A tyrosine, set on a helix near leucine, isoleucine and phenylalanine side chains, marked the binding site on the damage-inducible protein DinB from Bacteroidota. A 67-residue minibinder was varied against this site, with each mutant built from the best design so far, the incumbent, and compared with it. All structures and all shifts in binding were computed, and none was checked by experiment.

Target sequence: MKNLTAVLIIIFLTSCKNSNTESTSTEKENVSYTVSCNLIYDYQRAQQFTFKYLDAMPEENYSFRPTPEILSFREEAIHLGLVNYRYAAMIAGSYDASDEKEIMSRQELQSKKQVMEFVSNSYNVMINQINIEKDLNAKTYYYRWSCSKECLARKGFEHQSHHRGKFAIYLRLKGIKPPFEQLIFKDGDTPKRDIEIEDWKATENFNKYKKLVD

Starting binder sequence: ADFESFKAAYGFFEEQKGSVKTDPFLGQYYYRTLTKYYRDYGKKHPNSPEFKEMSKLYRKFLRFMKQ

Computed backbone of the complex, before any changes:
Amino acid sequence: MKNLTAVLIIIFLTSCKNSNTESTSTEKENVSYTVSCNLIYDYQRAQQFTFKYLDAMPEENYSFRPTPEILSFREEAIHLGLVNYRYAAMIAGSYDASDEKEIMSRQELQSKKQVMEFVSNSYNVMINQINIEKDLNAKTYYYRWSCSKECLARKGFEHQSHHRGKFAIYLRLKGIKPPFEQLIFKDGDTPKRDIEIEDWKATENFNKYKKLVD
Amino acid sequence: ADFESFKAAYGFFEEQKGSVKTDPFLGQYYYRTLTKYYRDYGKKHPNSPEFKEMSKLYRKFLRFMKQ
Repeated sequence: MKNLTAVLIIIFLTSCKNSNTESTSTEKENVSYTVSCNLIYDYQRAQQFTFKYLDAMPEENYSFRPTPEILSFREEAIHLGLVNYRYAAMIAGSYDASDEKEIMSRQELQSKKQVMEFVSNSYNVMINQINIEKDLNAKTYYYRWSCSKECLARKGFEHQSHHRGKFAIYLRLKGIKPPFEQLIFKDGDTPKRDIEIEDWKATENFNKYKKLVD
Repeated sequence: ADFESFKAAYGFFEEQKGSVKTDPFLGQYYYRTLTKYYRDYGKKHPNSPEFKEMSKLYRKFLRFMKQ
């Protein structure tokens, strides 16, 4: 049991493992920059970032709608996860025809905890599907249109970024400060700086910048 | 799809199967994906030893989903 899990992890995770391990600094030079690994790293980071938004909204506010014609916070979160599931299926060469309104009524998707688990699982499914694929340049179908599997994975990543922007507004409308951004930079929770701000202001590059904006 | 893709997907199902009972879409995803890979490979290689192994794993998956 333990050995089967370890063997599977070694086979599929060793090429892209760097962003999720607490390994020493000596392992940083082994980062893979393949398209597959970059997408996996992006989805793993996005999963954490999305989870911070979902966690920040109290249970009683999951039903909140900014206006009657706009989705509730719960419905936006479920939609995000559903698209991850659908795009993963399309990348695999299958199709999910589930009805979104029926999904919104499911007893397994009513509570904050249930929605957070659903969304987290949807990220894992997409990450796993990208990991399975041997050739992300291979054709797949987005409904009646064709595109590469990479293109569809990138579209899914863009789609979730779109909805995270909405989550920030939902939180603000309920008086909650959104999480600190965790976008592209390997350390999205706390930006690392190569140079202190006061030392940067003393550089020639700052003076060139200052002239451009003045 | 190929044999390695089916085995990888099955391995991920095994890792996540504890969540299949609480998230019905996780089960639906694996059902569609494993079925797709199984049928596609079986059409091309129905008598292969690889397809025999897939059939054993696929039946094990279907039994779990019926529980």

The binder began with its first helix against the target's N128, N131 and I132. The loop that followed met that tyrosine, Y85, and the target's F118, while the second helix reached the target's Q129 and its loop from G93 to D96.

The first mutant changed F to Y at position 12 and Q to S at position 16, and it was predicted to bind better. Both positions lay in the binder's first helix. The phenylalanine had packed against the target's N128, N131 and I132. Tyrosine still lay against N128 and I132 and added a hydrogen bond to N131, whereas serine gave up the glutamine's hydrogen bond to N128. A hydroxyl-bearing ring plausibly suited this mix of amides and hydrocarbon, although the two changes were not separated. Both were carried forward.

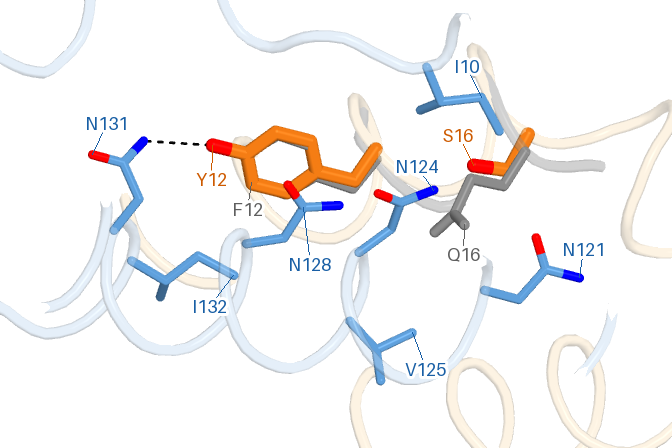
F to Y at position 12 and Q to S at position 16 near target N124, N128, N131 and I132, with old side chains gray, new ones orange and target residues blue. In every panel, a dashed line is a polar contact in that particular model; only those that persist from model to model count as bonds in the text.

Changing F to L at position 25, in the binder's loop, gave stronger predicted binding. In the incumbent, phenylalanine had touched the target's Y85, I103, R106, L109 and F118. Leucine kept Y85, I103 and F118 and reached L82 in place of the other two. The binder's D23 and L26 now packed on Y85, and its P24 on F118, though its T22 lost a hydrogen bond to the target's E117. The smaller, branched side chain probably let the whole loop settle into this hydrophobic patch. This mutant became the incumbent.

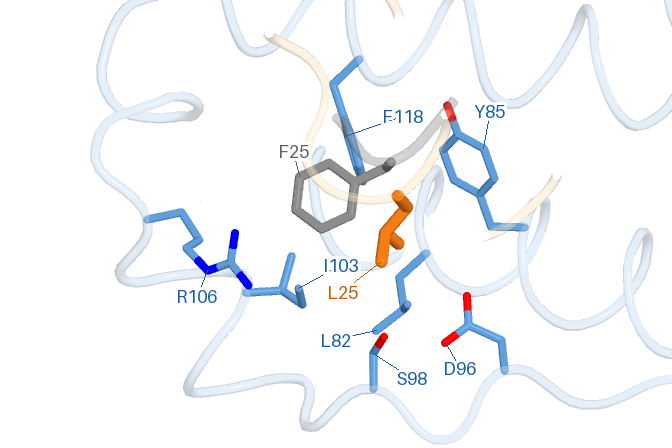
F to L at position 25, with target L82, Y85, I103, R106 and F118.

With Y to N at position 30, in the second helix, the design was a poorer predicted binder. The tyrosine had only grazed the target's N128, and asparagine made no lasting contact. The binder's Y12, however, shifted from the target's N131 and I132 toward N124 and V125. The large ring at position 30 may therefore have helped hold the first helix in place.

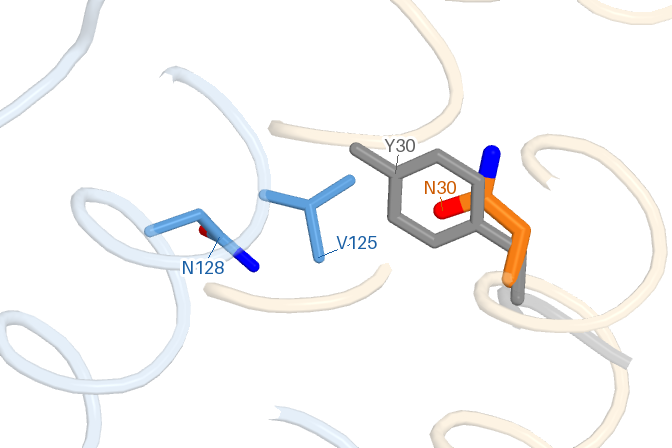
Y to N at position 30, with target V125 and N128.

The next mutant combined Y to E at position 12 with E to L at position 14, and predicted binding was much weaker. Glutamate hydrogen-bonded to the target's N128 but abandoned N131 and I132, and the salt bridge from the binder's D2 to the target's K134 disappeared. Position 14 stayed off the target before and after. A carboxylate is a poor cover for isoleucine, which pointed to position 12 without clearing the other change.

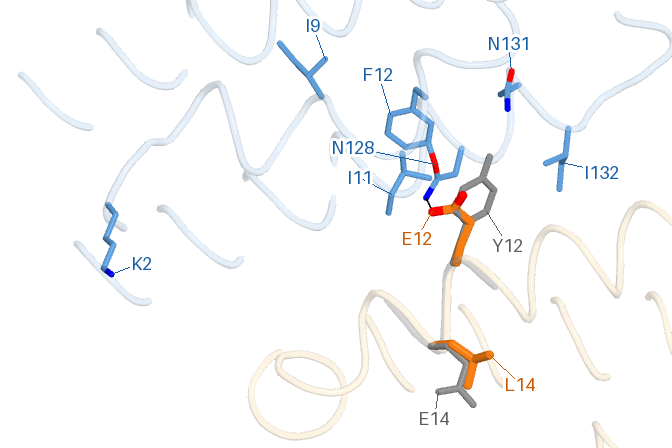
Y to E at position 12 and E to L at position 14, with target F12, N128, N131 and I132.

Changing K to R at position 7, in the first helix, left predicted binding about the same. Lysine had brushed the target's L4 and L8, and arginine found no stable partner. A new salt bridge between the binder's E4 and the target's K134 brought no evident benefit, and the incumbent stayed.

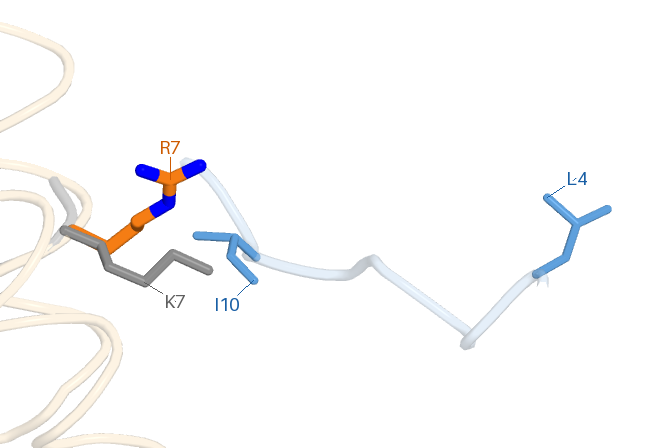
K to R at position 7, with target L4 and I10.

A mutant carrying K to Y at position 17 and D to Y at position 23 was predicted to bind far worse. Neither residue at position 17 engaged the target. In the loop, the aspartate had hydrogen-bonded to the target's Y85 and N121 and packed on Y85 and F118. Tyrosine traded all of this for packing and a hydrogen bond with E117, and the binder's D2 again parted from the target's K134. The likely explanation was that a short carboxylate fitted where a bulky ring could not, though the change was not tested alone.

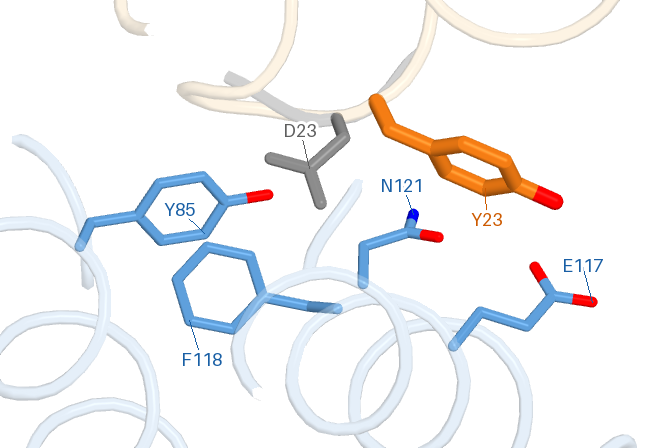
D to Y at position 23, with target Y85, E117, F118 and N121.

Pairing Y to R at position 12 with Q to M at position 28 weakened predicted binding. Arginine rested on the target's N128 alone, without the tyrosine's hold on N131 and I132. In the second helix, methionine lost the glutamine's faint touch on the target's S98. This mutant could not by itself show which loss mattered.

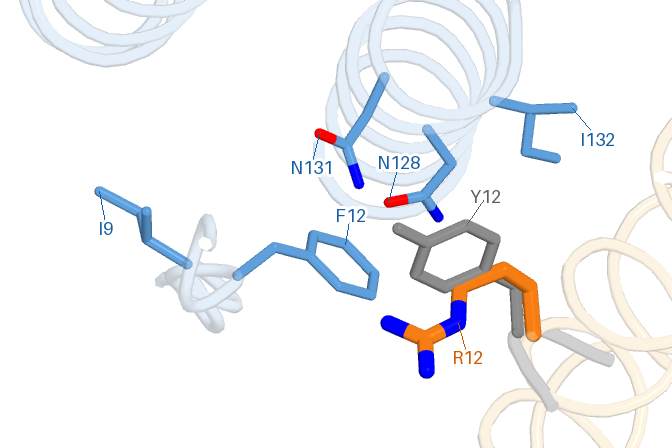
Y to R at position 12, with target F12, N128, N131 and I132.

Changing L to F at position 25 together with K to N at position 36 produced a much poorer predicted binder. Phenylalanine returned to the target's R106 and L109 and left L82, and the binder's D23 and L26 stopped packing on Y85. Phenylalanine had already fared worse than leucine here, so it probably explained part of the decline. In the second helix, the short asparagine only skimmed the target's A92, G93 and S94, where the long lysine had lain against A92 and G93. That may have added to the cost.

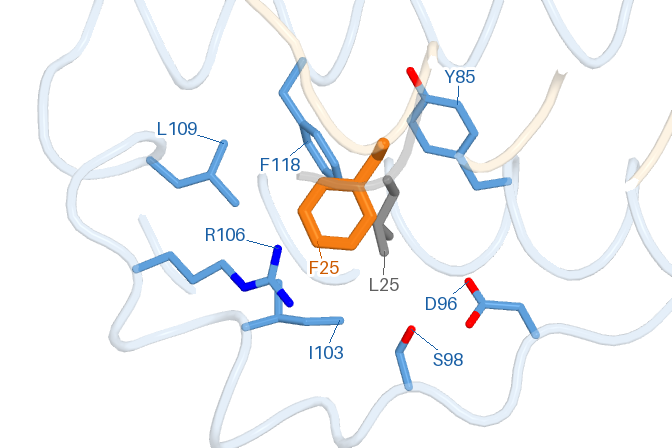
L to F at position 25, with target Y85, I103, R106, L109 and F118.

Made alone, Y to R at position 12 was predicted to bind worse. Arginine again touched only the target's N128, and the binder's R32 lost its packing and salt bridge with the target's D96. The arginine was thus sufficient for a decline without the methionine at position 28. A long, flexible, charged side chain apparently could not replace the flat ring and its hydroxyl.

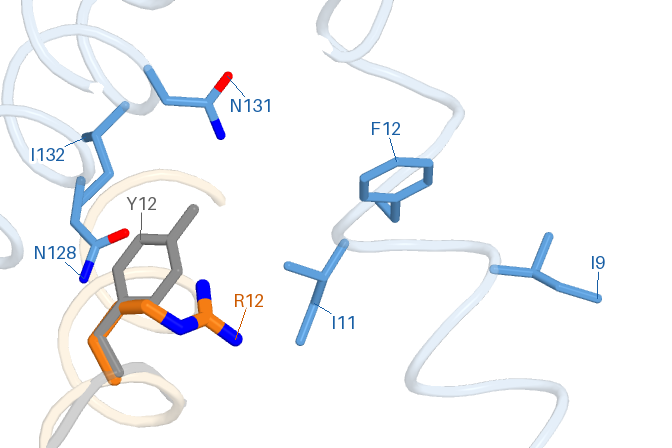
Y to R at position 12, with target I9, F12, N128, N131 and I132.

Predicted binding was weaker after D to W at position 2 and E to Q at position 14. Near the binder's N terminus, aspartate had formed the salt bridge with the target's K134, and the uncharged tryptophan made no persistent contact in its place. The binder's D23 also stopped packing on the target's Y85. With position 14 still off the target, the lost charge pair was the more likely cause.

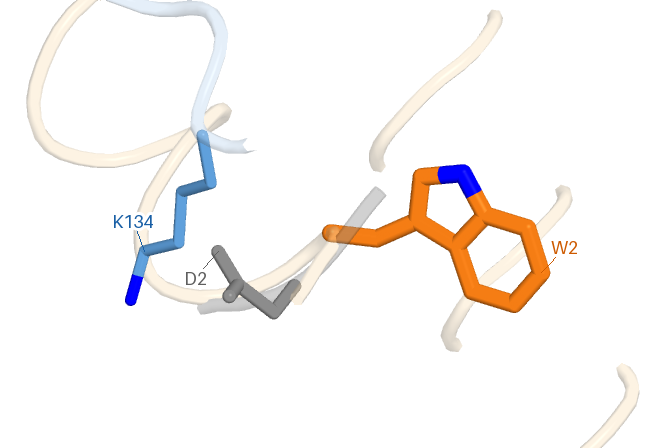
D to W at position 2, with target K134.

The mutant with G to E at position 18 and L to M at position 25 was about as good a predicted binder as the incumbent. Position 18, in the first helix, did not engage the target with either residue. Methionine preserved the leucine's contacts with the target's L82, Y85, I103 and F118 and added S98. The patch seemed to accept another pliable, nonaromatic side chain, but neither change was kept.

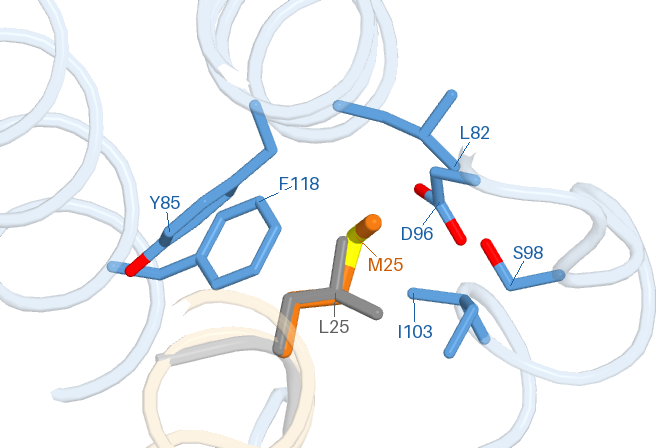
L to M at position 25, with target L82, Y85, S98, I103 and F118.

Changing A to K at position 8, in the first helix, made no clear difference to predicted binding. Lysine packed on the target's I132, as alanine had, and also hydrogen-bonded to the backbone of N131. That bond may have been offset by the cost of restraining a flexible side chain and stripping away its water. The incumbent was retained.

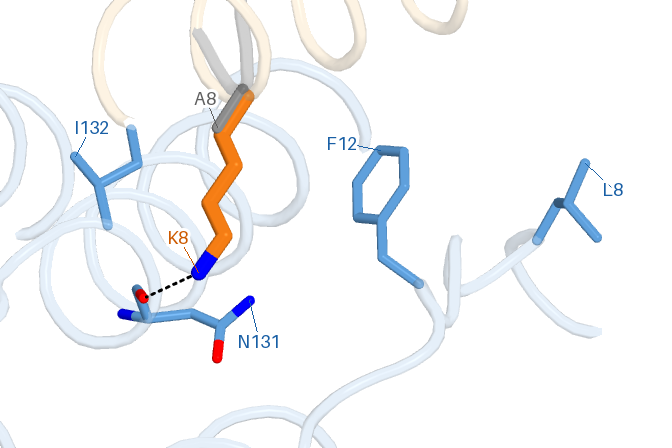
A to K at position 8, with target L8, F12, N131 and I132.

With A to Y at position 8 and Y to D at position 12, the design was predicted to bind far worse. The new tyrosine maintained position 8's contact with the target's I132, but aspartate reached only N128, losing N131 and I132. This resembled the earlier mutant with glutamate at position 12 and suggested that an acid was ill suited there. Crowding by the ring at position 8 could not be excluded.

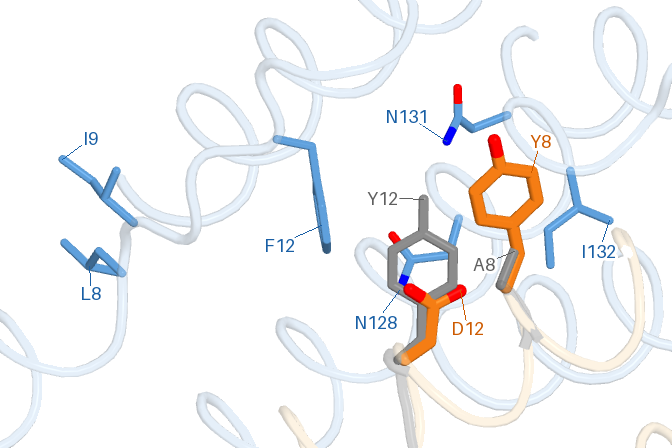
Y to D at position 12 and A to Y at position 8, with target F12, N128, N131 and I132.

Combining K to E at position 17 with Y to E at position 30 gave a poorer predicted binder. Neither glutamate held on to the target. As with asparagine at position 30, the light touch on the target's N128 vanished and the binder's Y12 slid from N131 and I132 toward V125. The repetition supported an indirect role for the binder's Y30, though the charge reversal at position 17 might have contributed.

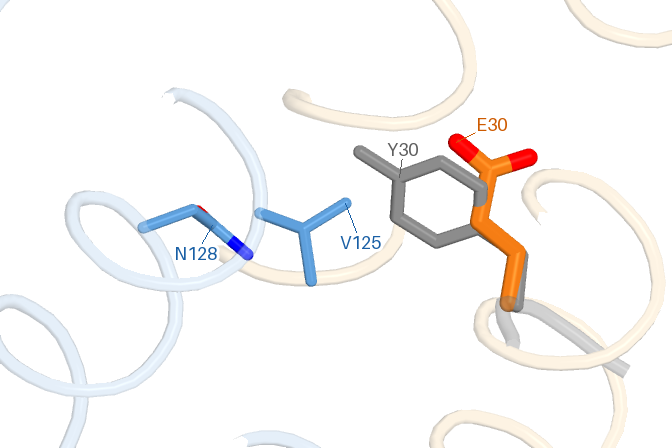
Y to E at position 30, with target V125 and N128.

Predicted binding was essentially unchanged by A to L at position 8 and E to D at position 15. Leucine lay against the target's I132 just as alanine had, and neither acid at position 15 engaged the target. Position 8 appeared to have room for a larger side chain but no reward for one, so the incumbent stood.

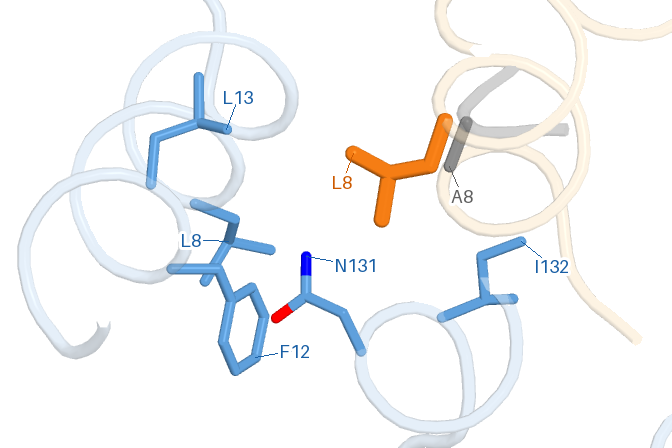
A to L at position 8, with target L8, F12, L13, N131 and I132.

A mutant with Y to F at position 12 and E to R at position 14 was predicted to bind worse. Phenylalanine still packed on the target's N128 and I132 but had no hydroxyl to offer N131, and the binder's D23 lost its packing on the target's Y85. The arginine stayed off the target. The result agreed with the first mutant in favoring the hydroxyl, although again a second change accompanied it.

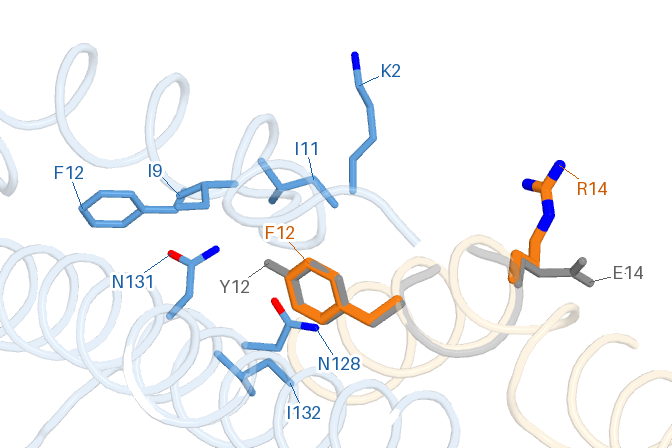
Y to F at position 12 and E to R at position 14, with target F12, N128, N131 and I132.

Changing A to E at position 9, in the first helix, made predicted binding much weaker. Alanine had scarcely reached the target's I132, whereas glutamate packed against it, and the binder's D2 lost its salt bridge to the target's K134. The added contact probably pressed a charge against a nonpolar surface, in a space better suited to a methyl group.

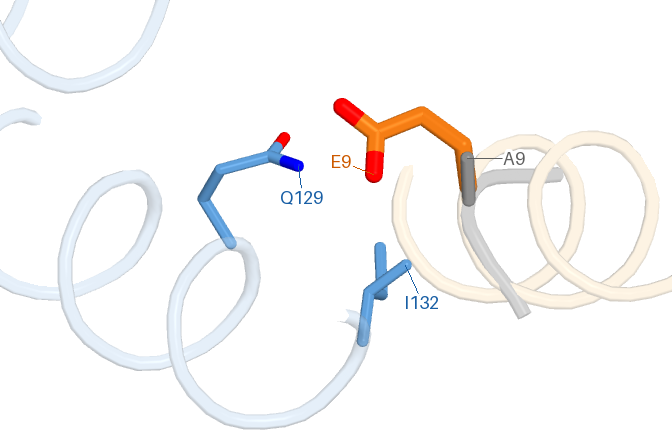
A to E at position 9, with target Q129 and I132.

The best design overall was the second mutant, which carried F to Y at position 12, Q to S at position 16 and F to L at position 25. It was predicted to bind far better than the starting design, and its interface was modelled with confidence.

Final binder sequence: ADFESFKAAYGYFEESKGSVKTDPLLGQYYYRTLTKYYRDYGKKHPNSPEFKEMSKLYRKFLRFMKQ

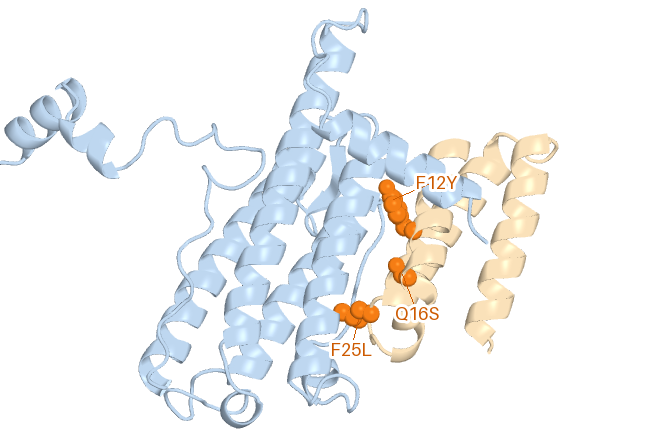
The final complex, with the target pale blue, the binder pale orange and the side chains that differ from the start as orange spheres.

On this target, the predictions favored tyrosine at binder position 12, with its ring on the target's N128 and I132 and its hydroxyl at N131. They favored leucine at position 25, with methionine apparently tolerated, to fill the patch formed by the target's L82, Y85, I103 and F118. Alanine was preferred to glutamate at position 9, and tyrosine to smaller polar residues at position 30. Evidence from paired changes also supported aspartate at position 23 for the target's Y85 and N121, aspartate at position 2 for its K134, and perhaps lysine at position 36. The binder's Y29 and Y37 hydrogen-bonded to the target's Q129, and its R32 paired with D96, but these were never varied. Position 8 accepted alanine, lysine or leucine. The predictions argued against a charge at position 12, an acid at position 9, a bulky ring at position 23 or 25, and loss of the ring at position 30.